Student: The target is the phage head-tail joining protein.

Target sequence: MAGGRLSDRIRVQRMVREGSTITGWADLELTPGVPLVLWADMNETPGGDTTVGGRQEAARQATIRLRATMPAYQVEASDRIVARGAVWKIRGAPAQSEARADVLVIACEEWVQPPDFGD

Starting binder: HLHRRLLSRESYELPVTEDGEERDARVIVFDFELDDGNDLLVVIVIDEEGRMRMYVHRYPRPQ

This is the structural model for those sequences.
Amino acid sequence: MAGGRLSDRIRVQRMVREGSTITGWADLELTPGVPLVLWADMNETPGGDTTVGGRQEAARQATIRLRATMPAYQVEASDRIVARGAVWKIRGAPAQSEARADVLVIACEEWVQPPDFGD
Amino acid sequence: HLHRRLLSRESYELPVTEDGEERDARVIVFDFELDDGNDLLVVIVIDEEGRMRMYVHRYPRPQ
């Protein structure tokens, strides 16, 4: 079990292709017709911006912790997360926690202007 | 002879699509560890009328 309350719900989206062309994003499904939704512990990192250049273009940073179960293992590094009213790019591959083998950790960054959102 | 150990049980209220139509449903997801190195994923969908559907998937357990 993750080390805190799993109080966030996250959705996972994956690129949709027509041939070699990416045409959008769709909710990943756990089984046909059932969206992949996960309970998670999500912690946003304060101060992820830079003040250099006089312009604040901050993308919020977050760490998502999940139980390391088959639904969570479906998430790939190229997927994106929908949570807390925002879309988040996954940074690197999801990985098991060094401290707890039953916890999967996803580092992510807010996608400020995400491509078309397919709900 | 295959023993099952419950790894997780999660419950959600979600829109679920059936025959191109979205409906609210309760979704219960079980992840069981099996003695053969696989996990058994069981997804139960309960619609607003109480009708149940069950999906069963077997996956190799990641290292």

All structures and binding outcomes here are computed predictions, with nothing measured experimentally.

The first round is T17R. The binder's T17 has a backbone-to-backbone hydrogen bond with target G33. What happens?

Tutor: It outperforms the starting design in silico and becomes the incumbent. R17 keeps that bond, rests against target G33 and forms a salt bridge with target E29. Reaching this acid with a long, positive side chain probably explains the gain.

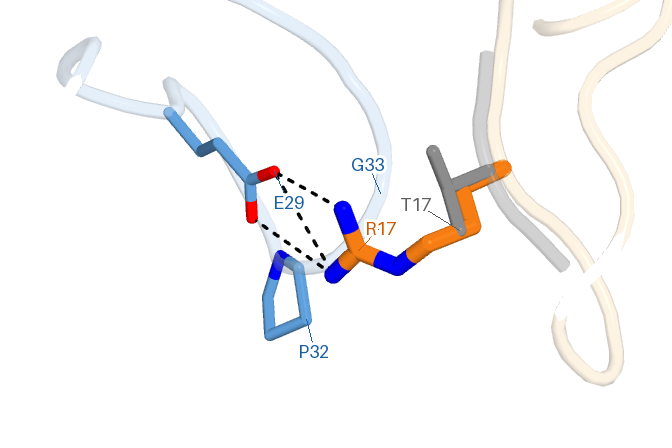
T17R beside target E29, P32 and G33, with the old side chain gray, the new one orange and target residues blue. Throughout, dashed lines are the polar contacts of just the one model drawn; the text goes by what most predictions agree on, which may be fewer bonds.

Student: What about P62L, at a loop proline that touches target Y73?

Tutor: That is far inferior by the score, so proline stays. Leucine reaches target M70 as well as Y73, but binder D31 and D39 lose their packing against M70. It may be disturbing its neighbors.

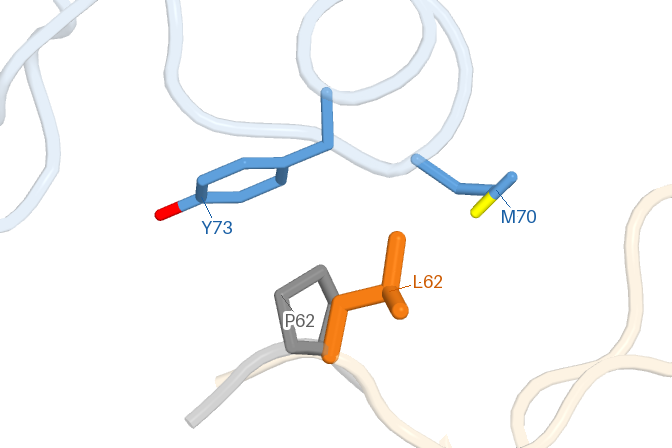
P62L with target M70 and Y73.

Student: In E10D/Y59L, the old glutamate lies against target W39 and the tyrosine against target M70. How does the pair fare?

Tutor: It is superior by the score, and both substitutions carry forward. D10 still meets W39 and makes a salt bridge with target R67, while L59 offers M70 a nonpolar partner. Either change could be responsible.

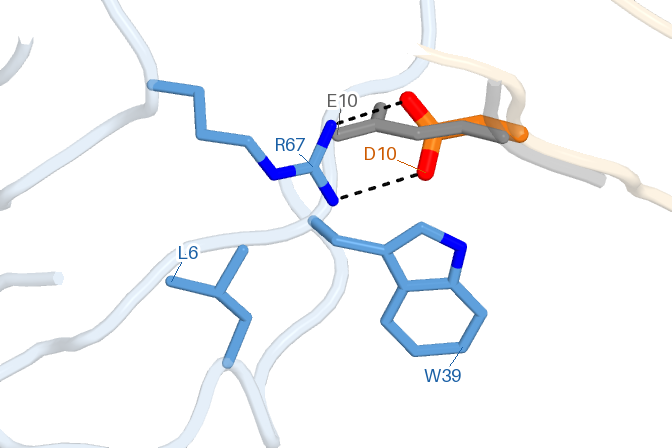
E10D with target L6, W39 and R67.

Student: And V29L/L59D? Binder V29 contacts target L30, and L59 contacts target M70.

Tutor: The pair underperforms badly in silico and is dropped. Both contacts persist and some appear elsewhere, but binder D31 loses its packing with M70, and binder H57 its hydrogen bond to target T31. A charge beside methionine may be costly, though L29 could share the blame.

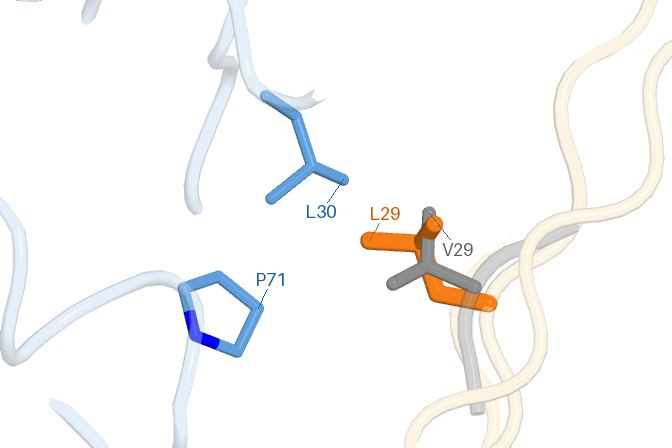
V29L with target L30 and P71.

Student: How does V29I do alone, at that same second-strand contact with target L30?

Tutor: It is inferior by the score, so valine remains. Isoleucine still touches L30, and binder Y12 gains a hydrogen bond to the backbone of target W39. The contacts do not explain the decline.

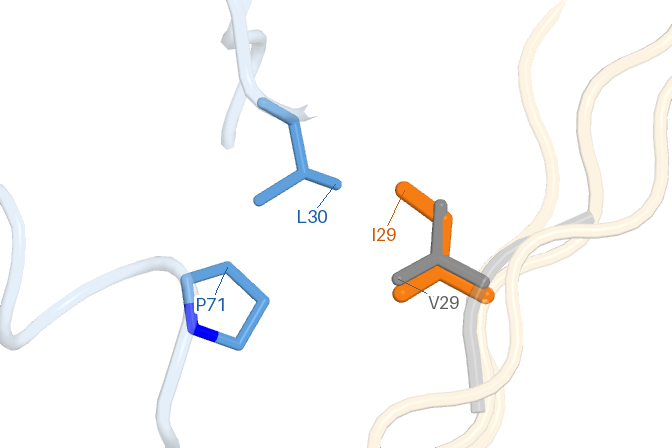
V29I with target L30 and P71.

Student: Binder E13, on the first strand, only grazes target R9. What does E13D do?

Tutor: It comes out about level by the score, and the incumbent stands. The shorter acid also just brushes R9, so its length seems to matter little.

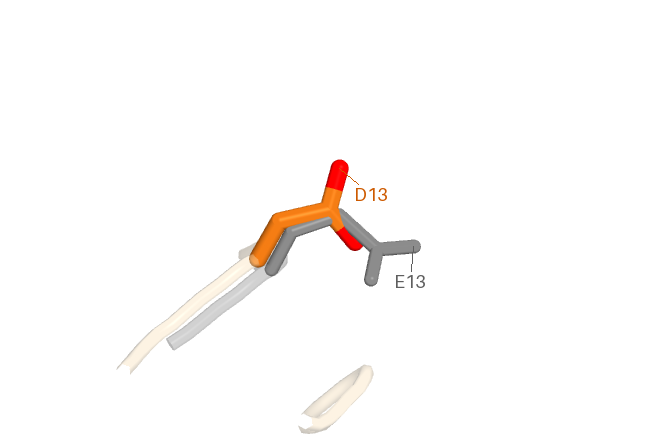
E13D, with no target residue near enough to be drawn.

Student: What if P62F replaces the proline next to target Y73?

Tutor: That underperforms in silico and is set aside. Phenylalanine finds no stable target contact, although binder E13 gains a backbone hydrogen bond to target R9. Since leucine also loses here, proline's rigidity may help position the loop.

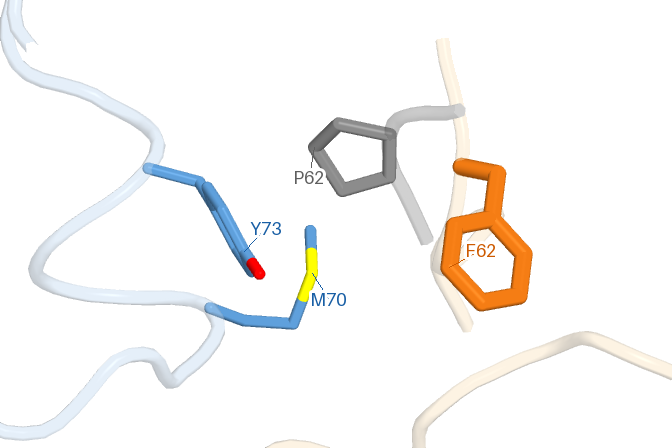
P62F with target M70 and Y73.

Student: Binder D31, on the second strand, sits against target T69 and M70 and hydrogen-bonds to the M70 backbone. What comes of D31E?

Tutor: By the score it is far inferior, and aspartate stays. Glutamate makes the same contacts, but binder D39 loses M70 and binder H57 loses its bond to target T31. Accommodating the longer side chain probably shifts the surrounding interface.

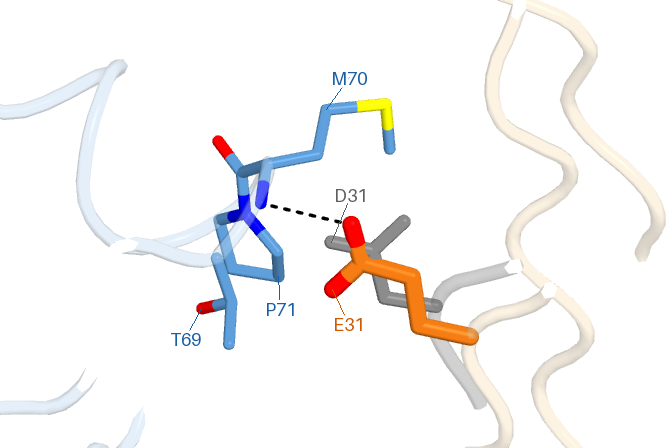
D31E with target T69, M70 and P71.

Student: And L14V, where the first-strand leucine touches target P35 and V37?

Tutor: This outperforms the incumbent in silico and replaces it. Valine keeps only P35. Elsewhere, binder S8 meets target T69, Y12 hydrogen-bonds to the P35 backbone, and the E13 backbone bonds to target R9, while binder Y12 and L41 lose their packing with target W39 and L30, respectively. A smaller, strand-favoring residue may let this strand settle closer.

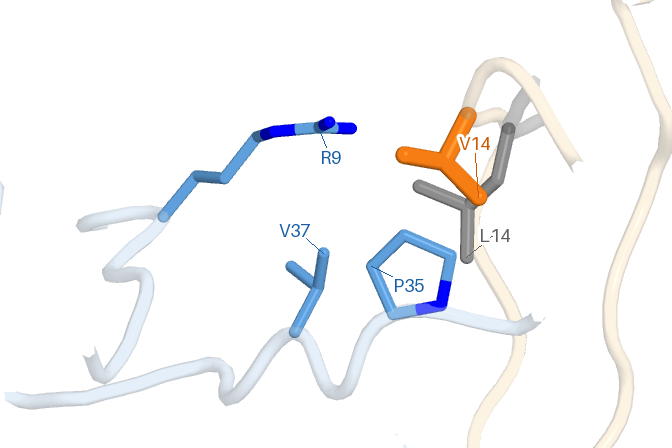
L14V with target R9, P35 and V37.

Student: Binder D31 now touches target T69, M70 and P71, still bonding to the M70 backbone. How does D31I fare?

Tutor: It underperforms heavily in silico and is discarded. Isoleucine retains T69 and P71, but its side chain cannot make the hydrogen bond, and binder S8, S11 and D39 lose contacts too. Together with D31E, this suggests the site needs both short reach and a hydrogen-bond acceptor.

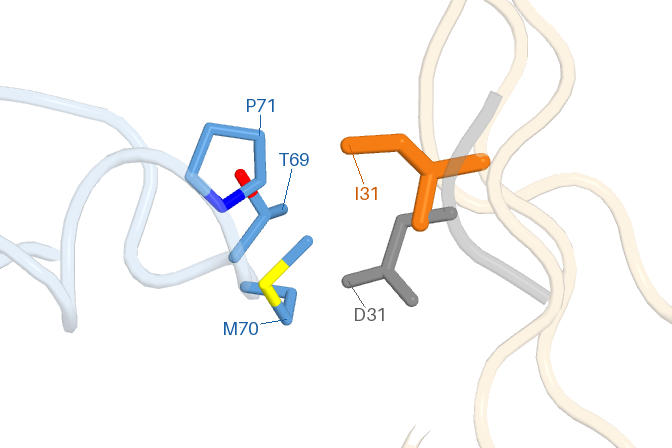
D31I with target T69, M70 and P71.

Student: What about L41I, on the third strand, where leucine nestles against target M70 and P71?

Tutor: The variant is inferior by the score, so leucine is retained. Isoleucine holds M70 but loses P71, perhaps because branching nearer the backbone fits this nonpolar patch less well.

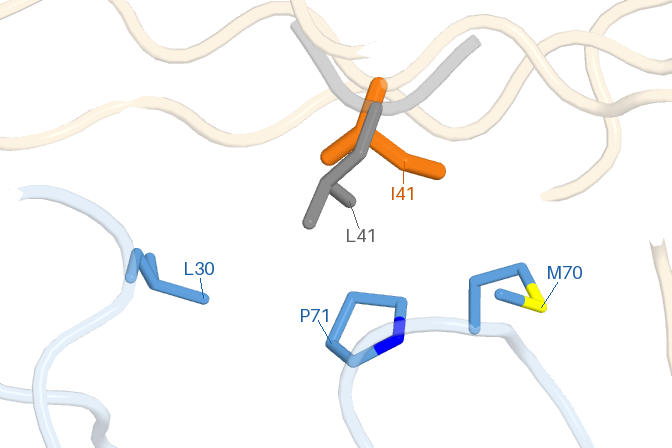
L41I with target L30, M70 and P71.

Student: Binder H57, on the fourth strand, hydrogen-bonds to target T31 and the backbone of target L30. What follows from H57L?

Tutor: It roughly ties in silico, leaving the incumbent in place. Leucine gives up those bonds and hardly reaches L30, while binder Y12 regains target W39. That may compensate, or the bonds may be worth little more than bonds to water.

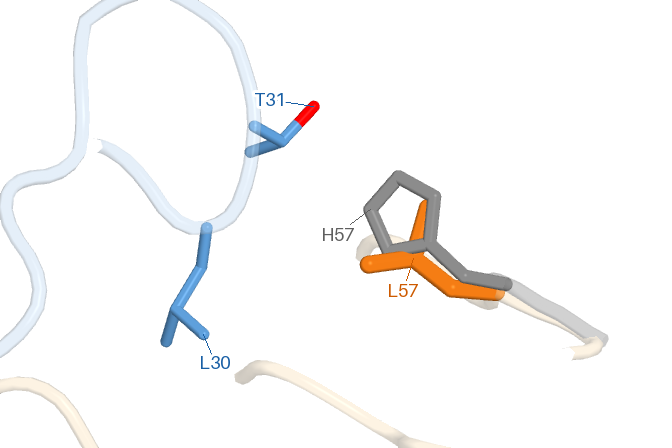
H57L with target L30 and T31.

Student: Take V14P/R17K. Binder V14 touches target P35, while R17 engages target E29 and G33. What is the result?

Tutor: The pair is far inferior by the score, and neither is kept. Proline still meets P35, but lysine keeps only the backbone bond to G33, losing the salt bridge. Binder S11 and E13 lose backbone bonds, and S8 leaves target T69. Proline may distort the strand and lysine may fall short of E29, but this round cannot separate the effects.

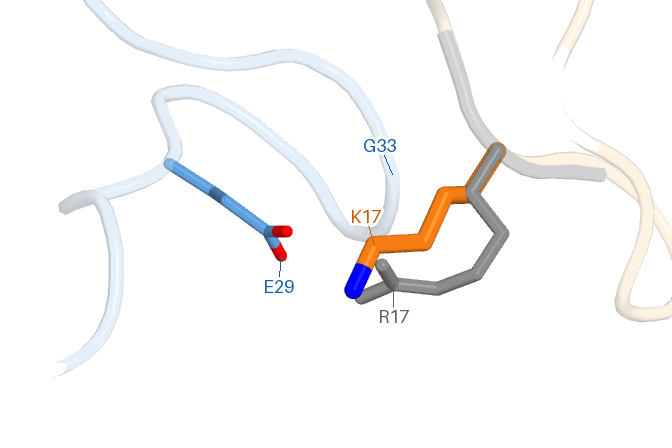
R17K with target E29 and G33.

Student: And L59F, at the fourth-strand leucine beside target M70?

Tutor: It underperforms in silico, so L59 stays. Phenylalanine touches M70, but binder L41 no longer does, suggesting that the ring crowds a shared patch.

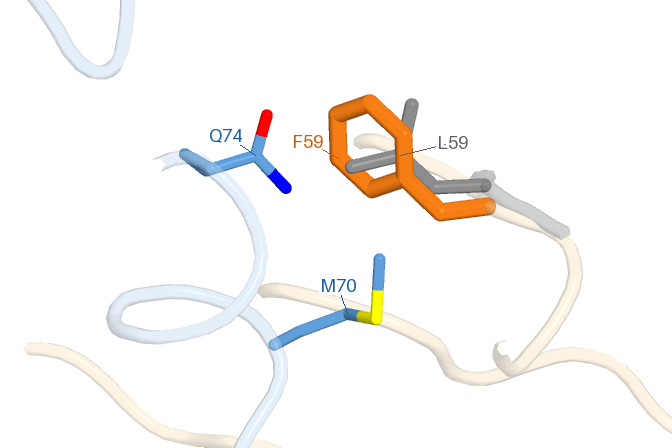
L59F with target M70 and Q74.

Student: For E13L/Y55Q, the binder's E13 backbone bonds to target R9, and Y55 leans on target T31. How does that go?

Tutor: The combination is inferior by the score and is not adopted. L13 keeps the backbone bond, Q55 adds a hydrogen bond to T31, and binder P62 reaches target M70. However, binder S8, L41 and V45 lose target T69, M70 and V34, respectively. Those losses may outweigh the gains, with neither substitution singled out.

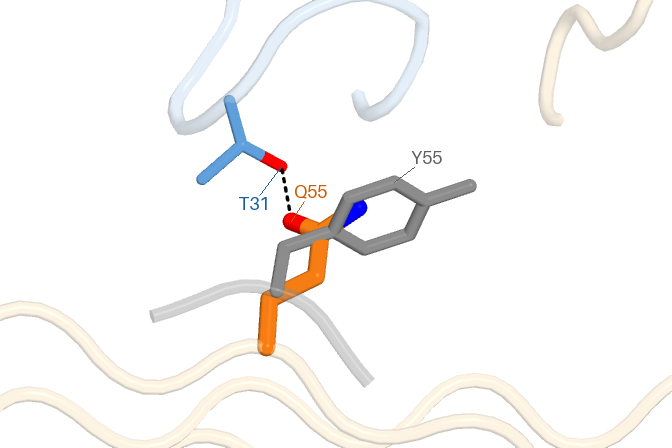
Y55Q with target T31.

Student: What does L41W do to the leucine's contact with target M70 and P71?

Tutor: In silico it underperforms by a wide margin, and leucine stays. Tryptophan keeps P71 but trades M70 for target L30. Binder V29 loses its contact with L30, H57 its bond to the L30 backbone, and S8 its packing with target T69. The bulky ring probably displaces its neighbors.

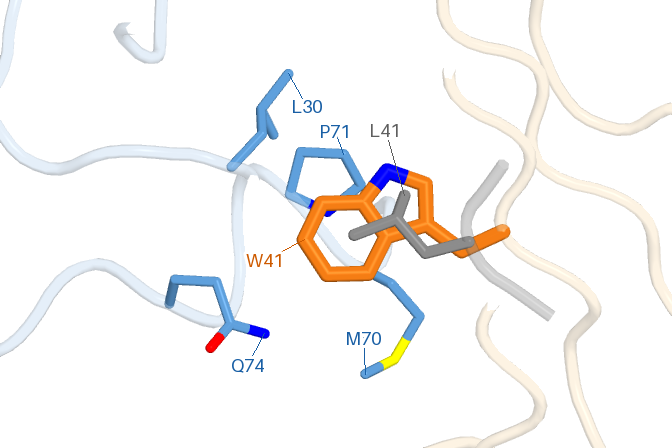
L41W with target L30, M70, P71 and Q74.

Student: And Y55N, at the tyrosine resting against target T31?

Tutor: The score is essentially unchanged, so the incumbent holds. Asparagine also touches T31, which suggests that an aromatic ring is unnecessary there.

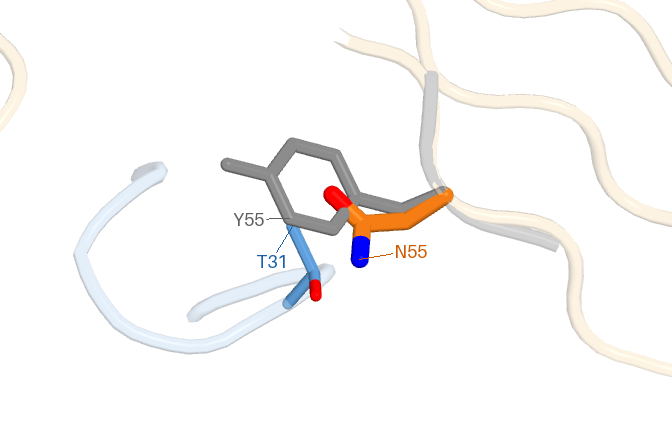
Y55N with target T31.

Student: Which design is best overall?

Tutor: The one carrying E10D/L14V/T17R/Y59L. It far outperforms the start in silico, and its interface is predicted with confidence.

Final binder: HLHRRLLSRDSYEVPVREDGEERDARVIVFDFELDDGNDLLVVIVIDEEGRMRMYVHRLPRPQ

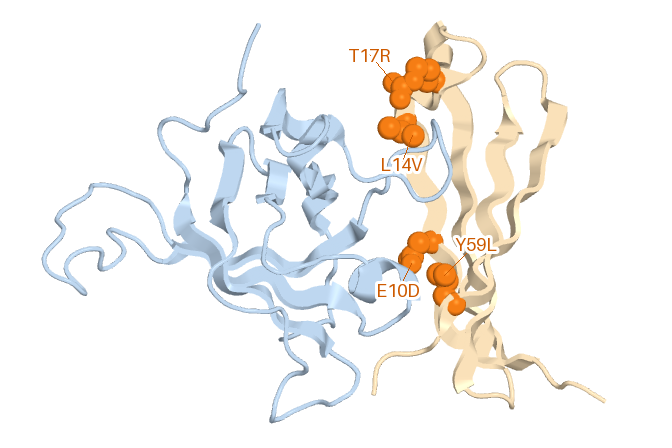
The final complex, with the target pale blue, the binder pale orange and side chains that differ from the start as orange spheres.

Student: So what does this target want from a binder?

Tutor: The predictions favor a first strand whose backbone bonds to target W39, R9 and G33 through binder positions 11, 13 and 17. They prefer compact valine at 14 and arginine at 17, within reach of target E29. Binder D10 arrives alongside L59, but its salt bridge is absent from the final interface, so its own value is uncertain.

Around target L30, M70 and P71, they favor modest aliphatic side chains: binder V29, L41 and L59. Binder D31 supplies a short acceptor for the M70 backbone, and proline at 62 suits target Y73. Binder positions 13, 55 and 57 each tolerate a substitution, without gain.

For predicted binding, avoid large rings at 41, 59 and 62, a longer or nonpolar residue at 31, leucine at 62, and even isoleucine at 29 or 41. Proline at 14, lysine at 17 and aspartate at 59 are also suspect, though each appears only in a paired substitution.